Designing an antibody Fv against a bacterial SH3 domain-containing protein

The target is an SH3 domain-containing protein from Sphingomonadales.

Target sequence: MRLADRVFAPHYAAPVLMVVSRATALRAARESDSDVRTGLVPGDVFEVFELAGGNAWGKAPGCGLVGYLDETALVRASS

Starting Fv, with the heavy (H:) and light (L:) chains each numbered sequentially: VH: QVQLQQPGAELVKPGASVKLSCKASGYTSNLYSMNWVKQRPGQGLEWIGNIIPILDMINYNERFKSKATLTVDTSSSTAYMQLSSLTSDDSAVYYCARLDLIDQALDYWGQGTLVTVSA VL: EIVMTQAAPSVPVTPGESVSISCRSSKSLLLSSGYARLYWFLQRPGQSPQLLIYRLSNRYSGVPDRFSGSGSGTAFTLRISRVEAEDVGVYYCLQGTDTPYTFGAGTKLELK

The predicted pose of the binder on its target:
């Protein structure tokens, strides 16, 4: 799912809250074999800045870390 | 401020079932888990399980998996726990407790429902 | 299942003293980020548990600053400086890292 369908503009890329639905790794880079910064568990909230290439780029507010995780491990926070 | 309302007491017969309610009121969000906790008189706390409505996820403590059934009605902001095949070991206070998924605080507790199982 | 152990069932205290309540886990509660989902609660007689500390060391809103949480790995401590009469009750630790979530057996704080 795309967070935005328009050309990039920094101020409109506001984060979207999502919830981790299965255990997953928050990684340092887009590559699936990049260093793991932390594990996330079901129920953790993730602030998504960008969804691209099968990854979510964002911030885990509970621990303050930024990184990449598998976007299929996320569910939208509200509809 | 969030408040969790539980009935004060339930008197039930052995072998019956009871469905305990936990109604949330005040300012609330859908980013929560609702947890259920058992406390026998004069004893400690046991976690029964929780429900995370946004994920359609229910987690049970294995010790309670055949005893408790957790559900939620999001339209009425009410969580339920059904206890089946009641015995005297089920006589206890049952709390609901709400965990905020954003900060992980387990901060709002109901006043508890005293379940008494007697012949 | 992670077992949480509070070795002391009760601790007598004189008002104004400082006290520490210990809790140990059977498995490390640290995430790779270096913090644990460890909670401390106070239950006063006839009341629901009330949250004091969440995620290891975060003091909940309205909790006096004489309460503090610390620890790492498998050993955790709730410190209460300058104990007051209102602090009497049973203190429970809880781990919320792995399901099932598990409580310690509780430590009763009693006035001498």
């Amino acid at each position: 799912m795309r967070l935005a369908d328009r050309v990039f503009a920094p101020h409109y890329a506001a984060p979207v809250l999502m919830v981790v639905s299965r255990a997953t790794a928050l990684r340092a880079a887009r590559e699936s074999d990049s260093d793991v910064r932390t594990g996330l568990v079901p129920g953790d909230v993730f602030e998504v800045f960008e969804l691209a290439g099968g990854n979510a780029w964002g911030k885990a507010p509970g621990c303050g870390l930024v990184g990449y995780l598998d976007e299929t491990a996320l569910v939208r926070a509200s509809s | 401020q969030v408040q969790l309302q539980q009935p004060g007491a339930e008197l039930v017969k052995p072998g019956a079932s009871v469905k305990l309610s936990c109604k949330a009121s005040g300012y609330t969000s859908n980013l929560y888990s609702m947890n259920w906790v058992k406390q026998r008189p004069g004893q400690g706390l046991e976690w029964i399980g929780n429900i995370i409505p946004i994920l359609d996820m229910i987690n049970y403590n294995e010790r309670f998996k055949s005893k408790a059934t957790l559900t939620v009605d999001t339209s009425s902001s009410t969580a339920y726990m059904q206890l089946s095949s009641l015995t005297s070991d089920d006589s206890a206070v049952y709390y609901c407790a709400r965990l905020d998924l954003i900060d992980q605080a387990l901060d709002y507790w109901g006043q508890g429902t005293l379940v008494t199982v007697s012949a | 299942e992670i077992v949480m152990t509070q070795a002391a069932p009760s601790v007598p205290v004189t008002p104004g003293e400082s006290v520490s309540i210990s809790c140990r886990s059977s498995k490390s509660l640290l995430l790779s980020s270096g913090y644990a989902r460890l909670y401390w609660f106070l239950q006063r007689p006839g009341q629901s548990p009330q949250l004091l500390i969440y995620r290891l060391s975060n003091r909940y809103s309205g909790v006096p600053d004489r309460f503090s949480g610390s620890g790492s790995g498998t050993a955790f401590t709730l410190r209460i400086s300058r104990v007051e009469a209102e602090d009497v009750g049973v203190y429970y630790c809880l781990q919320g890292t792995d399901t099932p979530y598990t409580f310690g057996a509780g430590t009763k704080l009693e006035l001498k």

All structures and binding outcomes here are computed predictions, not measurements.

1. The first candidate is H:L55K + L:R37L, and predicted affinity falls sharply. In the starting design, H:Leu55 rests against target Val19, Val20, Ser21 and Pro42, while L:Arg37 forms a salt bridge with target Asp44. The candidate cannot be placed reliably on the target. Putting a charge on a largely nonpolar patch and removing a charge pair could each be responsible. The starting design remains the parent, the best design so far, on which the next candidate is built.

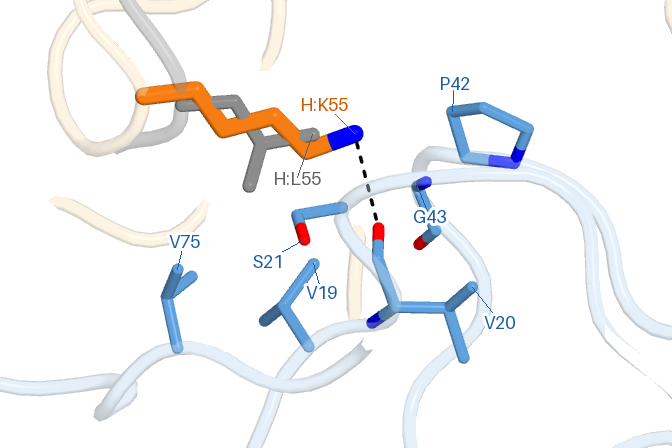
H:L55K beside target Val19, Val20, Ser21 and Pro42, with the old side chain gray, the new one orange and target residues blue. Here and below, any dashes link polar atoms that lie close in one sampled model; the text follows the consensus of the predictions, so the two can differ.

2. With H:I54F + L:S33N, computed binding goes down. H:Ile54 touches target Val19 and Ala77, and the larger phenylalanine also reaches Val75 and Arg76. Meanwhile, L:Asn33 loses the backbone hydrogen bond that serine made to target Thr38. Either change could be the cause, but wider contact does not guarantee an improvement.

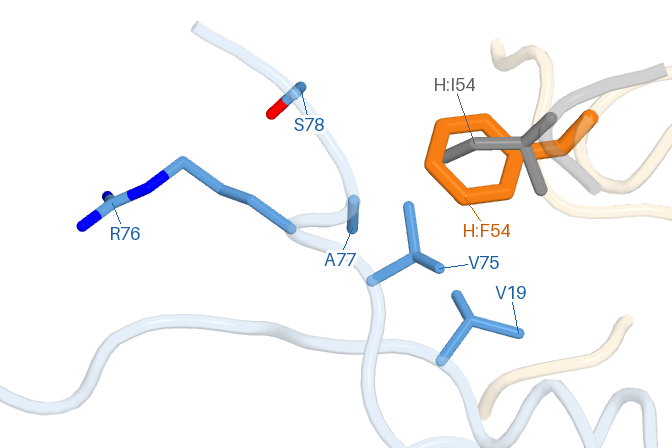
H:I54F with target Val19, Val75, Arg76 and Ala77.

3. H:I54V + L:L31K leaves predicted affinity about the same. The shorter H:Val54 keeps target Val19 but lets go of Ala77, and L:Lys31 only grazes target Thr38, much as leucine did. Both changes appear tolerated, though neither is kept.

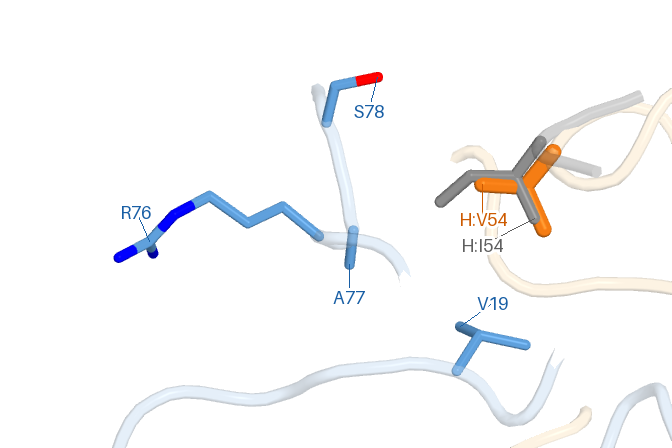
H:I54V near target Val19 and Ala77.

4. H:D100E + L:L31E is a better predicted binder and becomes the parent. Neither acid at H:100 holds a lasting target contact, and L:Glu31, like leucine, only brushes target Thr38 and Gly39. Elsewhere, H:Gln104 gains a hydrogen bond to target Asp44, and L:Ser33 settles against target Leu65. The benefit may therefore come indirectly, through small adjustments of the loops.

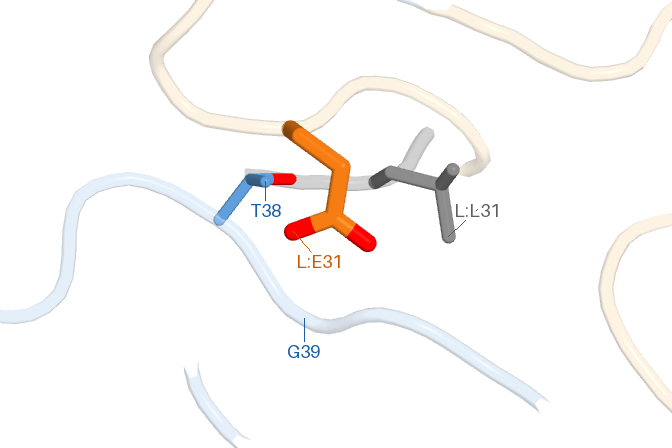
L:L31E beside target Thr38 and Gly39.

5. H:L101V + L:R37S is predicted to impair binding severely. In the parent, H:Leu101 lies against target Gly43 and L:Arg37 pairs with target Asp44. No dependable complex emerges for the candidate. Valine may be too short for the first contact, and serine lacks the charge for the second.

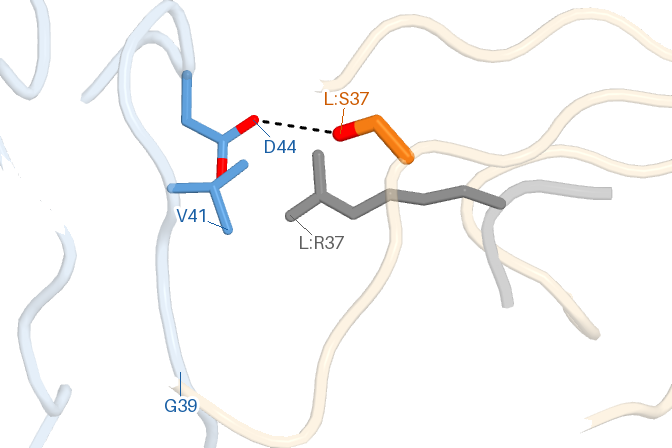
L:R37S with target Gly39, Val41 and Asp44.

6. For L:S32A + L:N58T, predicted affinity rises, and both changes carry forward. L:Ser32 hydrogen-bonded to the backbone of the target's own Arg37, whereas alanine lightly touches that residue, Thr38 and Leu65. L:58 has no stable contact either way, and L:Arg55 loses its hydrogen bond to the backbone of target Gly62. These contacts do not explain the gain.

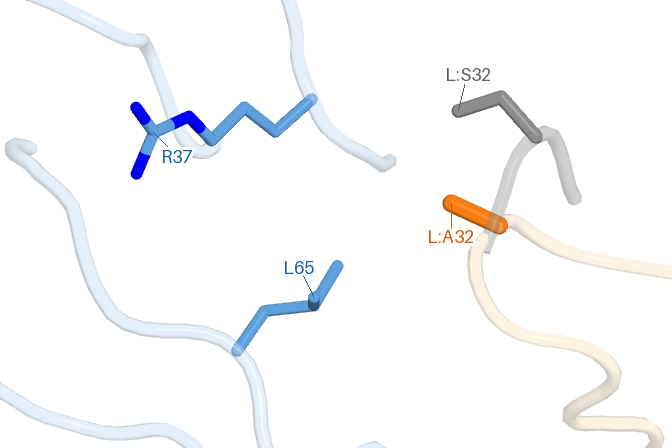
L:S32A near target Arg37 and Leu65.

7. H:N30L + L:R37Q is expected to reduce affinity greatly. Leucine cannot reproduce the hydrogen bond from H:Asn30 to the backbone of target Ser78, and neutral glutamine gives up the salt bridge to target Asp44. Neither replacement finds a steady partner, so both losses may contribute.

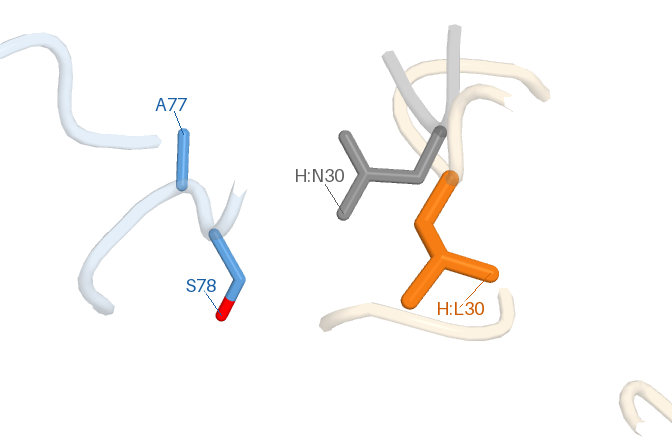
H:N30L beside target Ala77 and Ser78.

8. With H:L31F + H:L101Q, computed binding goes down steeply. H:Leu31 contacted target Ala77, and phenylalanine adds Leu17, Val19 and Val45. However, H:Gln101 only skims target Gly43, where leucine packed, and H:Gln104 loses its hydrogen bond to target Asp44. The ring may disturb neighboring loops, or a polar side chain may suit H:101 poorly.

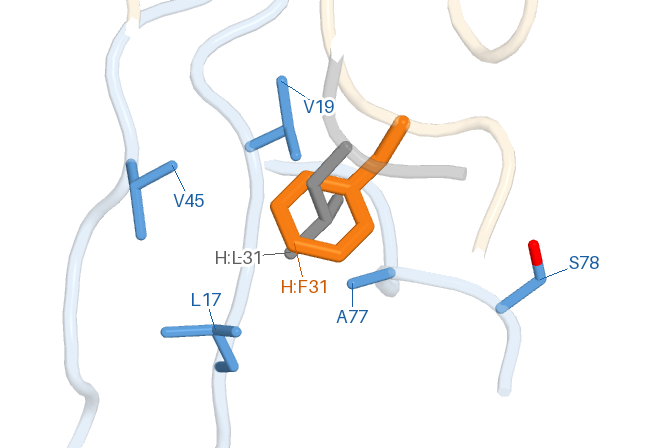
H:L31F with target Leu17, Val19, Val45 and Ala77.

9. H:N30T + H:Q104K + L:R37K + L:L56N is a much poorer predicted binder. H:Lys104 turns a hydrogen bond with target Asp44 into a salt bridge, but L:Lys37 scarcely reaches that acid. H:Thr30 loses the bond to target Ser78, L:56 still has no regular contact, and the Fv shifts on the target. Lysine may be a poor substitute for arginine's longer, forked side chain, though this candidate cannot isolate that effect.

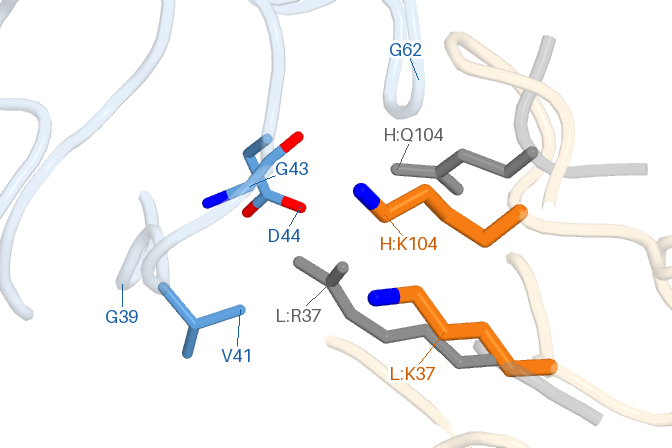
H:Q104K and L:R37K around target Val41, Gly43 and Asp44.

10. After H:L55M + H:I102V + L:R37T + L:T97L, predicted affinity falls a long way, and the bound arrangement is uncertain. The changes remove the arginine paired with target Asp44, reshape the packing at H:55, shorten H:Ile102 where it meets target Val45 and Pro61, and enlarge L:Thr97 near target Val41. Losing the salt bridge is a plausible cause among several.

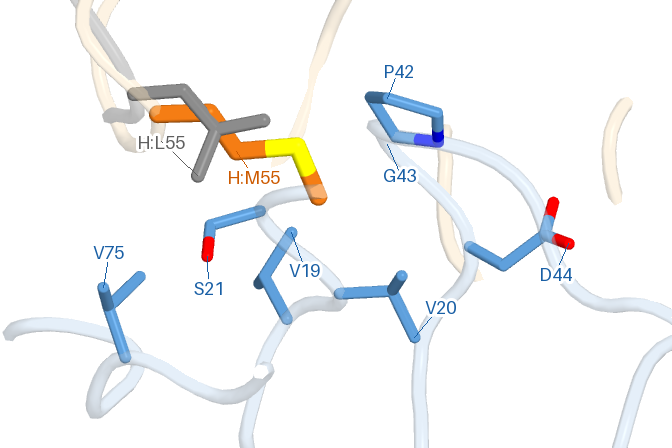
H:L55M laid onto the parent's pose, near target Val19, Val20, Ser21 and Pro42.

11. H:L55I + L:Y35D is predicted to impair binding. H:Ile55 trades target Val20 for Val75. L:Tyr35 lay against target Gly62 and Cys63, while aspartate makes only glancing contact with Gly62. A small acid probably cannot replace the ring's broad surface, although the altered branching at H:55 may also cost something.

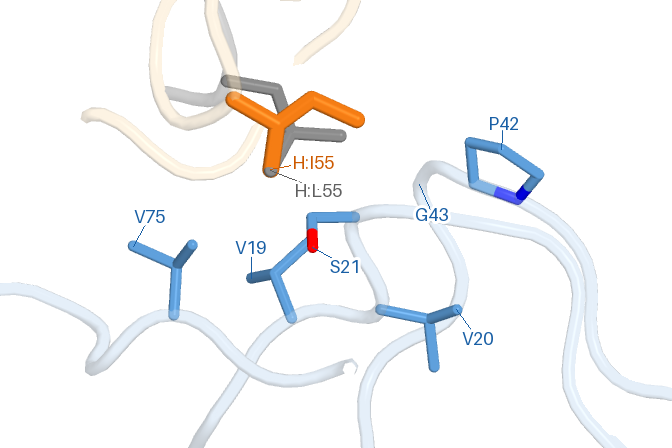
H:L55I with target Val19, Val20, Pro42 and Val75.

12. H:L55W + L:E31K makes a far poorer predicted binder, with no reliable placement. L:Glu31 hydrogen-bonds to target Thr38 in the current parent, so reversing its charge could hurt. Still, lysine was tolerated there in candidate 3, which points tentatively to tryptophan being too bulky for the patch that H:Leu55 covers.

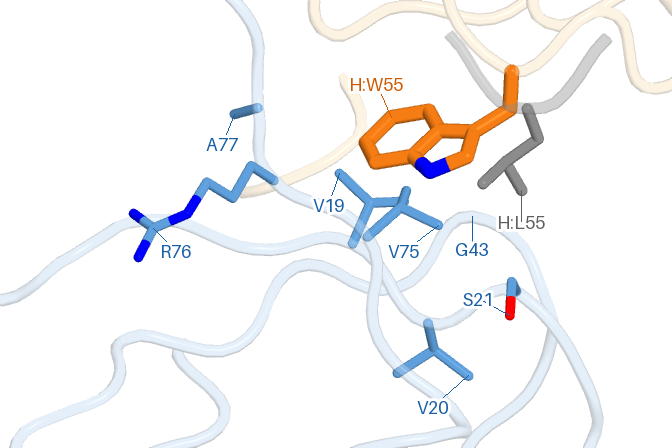
H:L55W laid onto the parent's pose, beside target Val19, Val20, Ser21 and Val75.

13. With H:L31F + H:L55F + L:E31K + L:R37K, computed binding drops heavily. Rings replace the leucines that meet target Ala77 and the Val19 patch, while lysines replace the partners of target Thr38 and Asp44. The modelled complex is too uncertain to show new contacts or to assign blame.

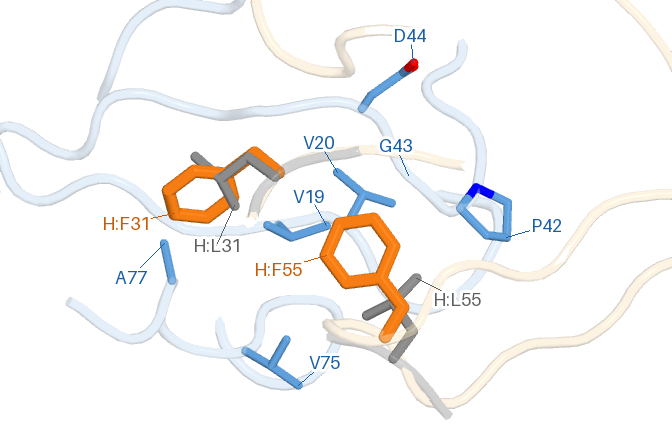
H:L55F and H:L31F laid onto the parent's pose, with target Val19, Pro42 and Ala77.

14. H:I58V + H:I102F + L:S33K + L:T97S is expected to enhance affinity and becomes the parent. H:Phe102 keeps isoleucine's contacts with target Val45 and Pro61 and extends to Leu17 and Glu47. None of the other new residues holds a steady contact, and L:33 loses a hydrogen bond to the backbone of target Cys63. Fuller packing by the ring is a reasonable explanation, but that change is not tested alone.

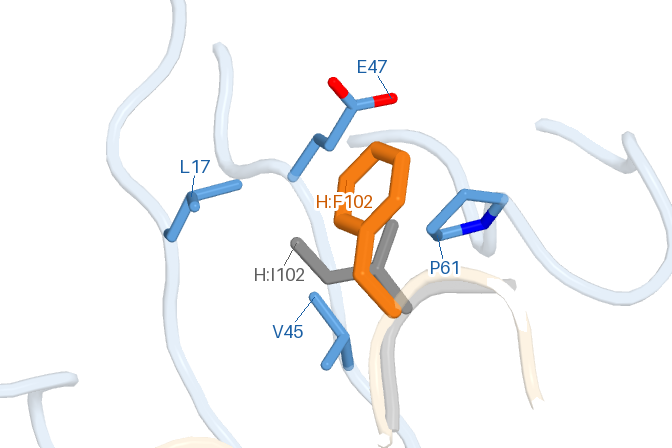
H:I102F with target Leu17, Val45, Glu47 and Pro61.

15. For H:N30T + H:I54F, predicted affinity falls sharply. H:Phe54 again adds target Val75 and Arg76, but H:Thr30 loses the hydrogen bond to target Ser78, and H:Leu55 slips off target Val20. The fall is steeper than in candidate 2, which suggests that H:Asn30 matters, although the parents differ.

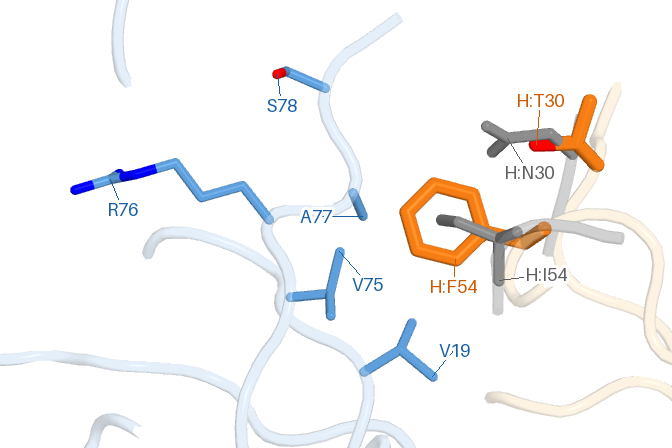
H:I54F and H:N30T near target Val19, Val75, Arg76, Ala77 and Ser78.

The best design is candidate 14, a far better predicted binder than the start. It carries H:I58V + H:D100E + H:I102F + L:L31E + L:S32A + L:S33K + L:N58T + L:T97S, and its interface is modelled with confidence.

Final sequence: VH: QVQLQQPGAELVKPGASVKLSCKASGYTSNLYSMNWVKQRPGQGLEWIGNIIPILDMVNYNERFKSKATLTVDTSSSTAYMQLSSLTSDDSAVYYCARLELFDQALDYWGQGTLVTVSA VL: EIVMTQAAPSVPVTPGESVSISCRSSKSLLEAKGYARLYWFLQRPGQSPQLLIYRLSTRYSGVPDRFSGSGSGTAFTLRISRVEAEDVGVYYCLQGSDTPYTFGAGTKLELK

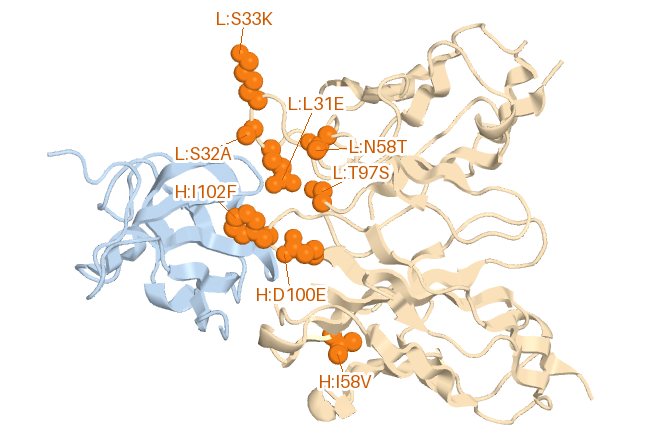
The final complex, with the target pale blue, the binder pale orange and side chains that differ from the start as orange spheres.

The predictions favor a mostly nonpolar interface with a few well-placed polar contacts. Medium aliphatic side chains suit the heavy chain's footprint: H:Leu55 on target Val19, Val20, Ser21 and Pro42, H:Ile54 and H:Leu31 at target Ala77, H:Met57 at target Pro42, and H:Leu101 at target Gly43. Aromatic rings fit at H:102, over target Leu17, Val45 and Pro61, and at L:35, against target Gly62 and Cys63.

Among polar contacts, they favor L:Arg37 paired with target Asp44 and H:Asn30 bonded to target Ser78. Every candidate replacing either is a much poorer predicted binder, though always with other changes present. The stretch from L:31 to L:33 appears more forgiving.

The computed results argue against swapping L:Arg37 even for lysine, replacing H:Leu55, putting phenylalanine at H:31 or H:54, and trading the packing at H:101 or L:35 for a polar or shorter side chain.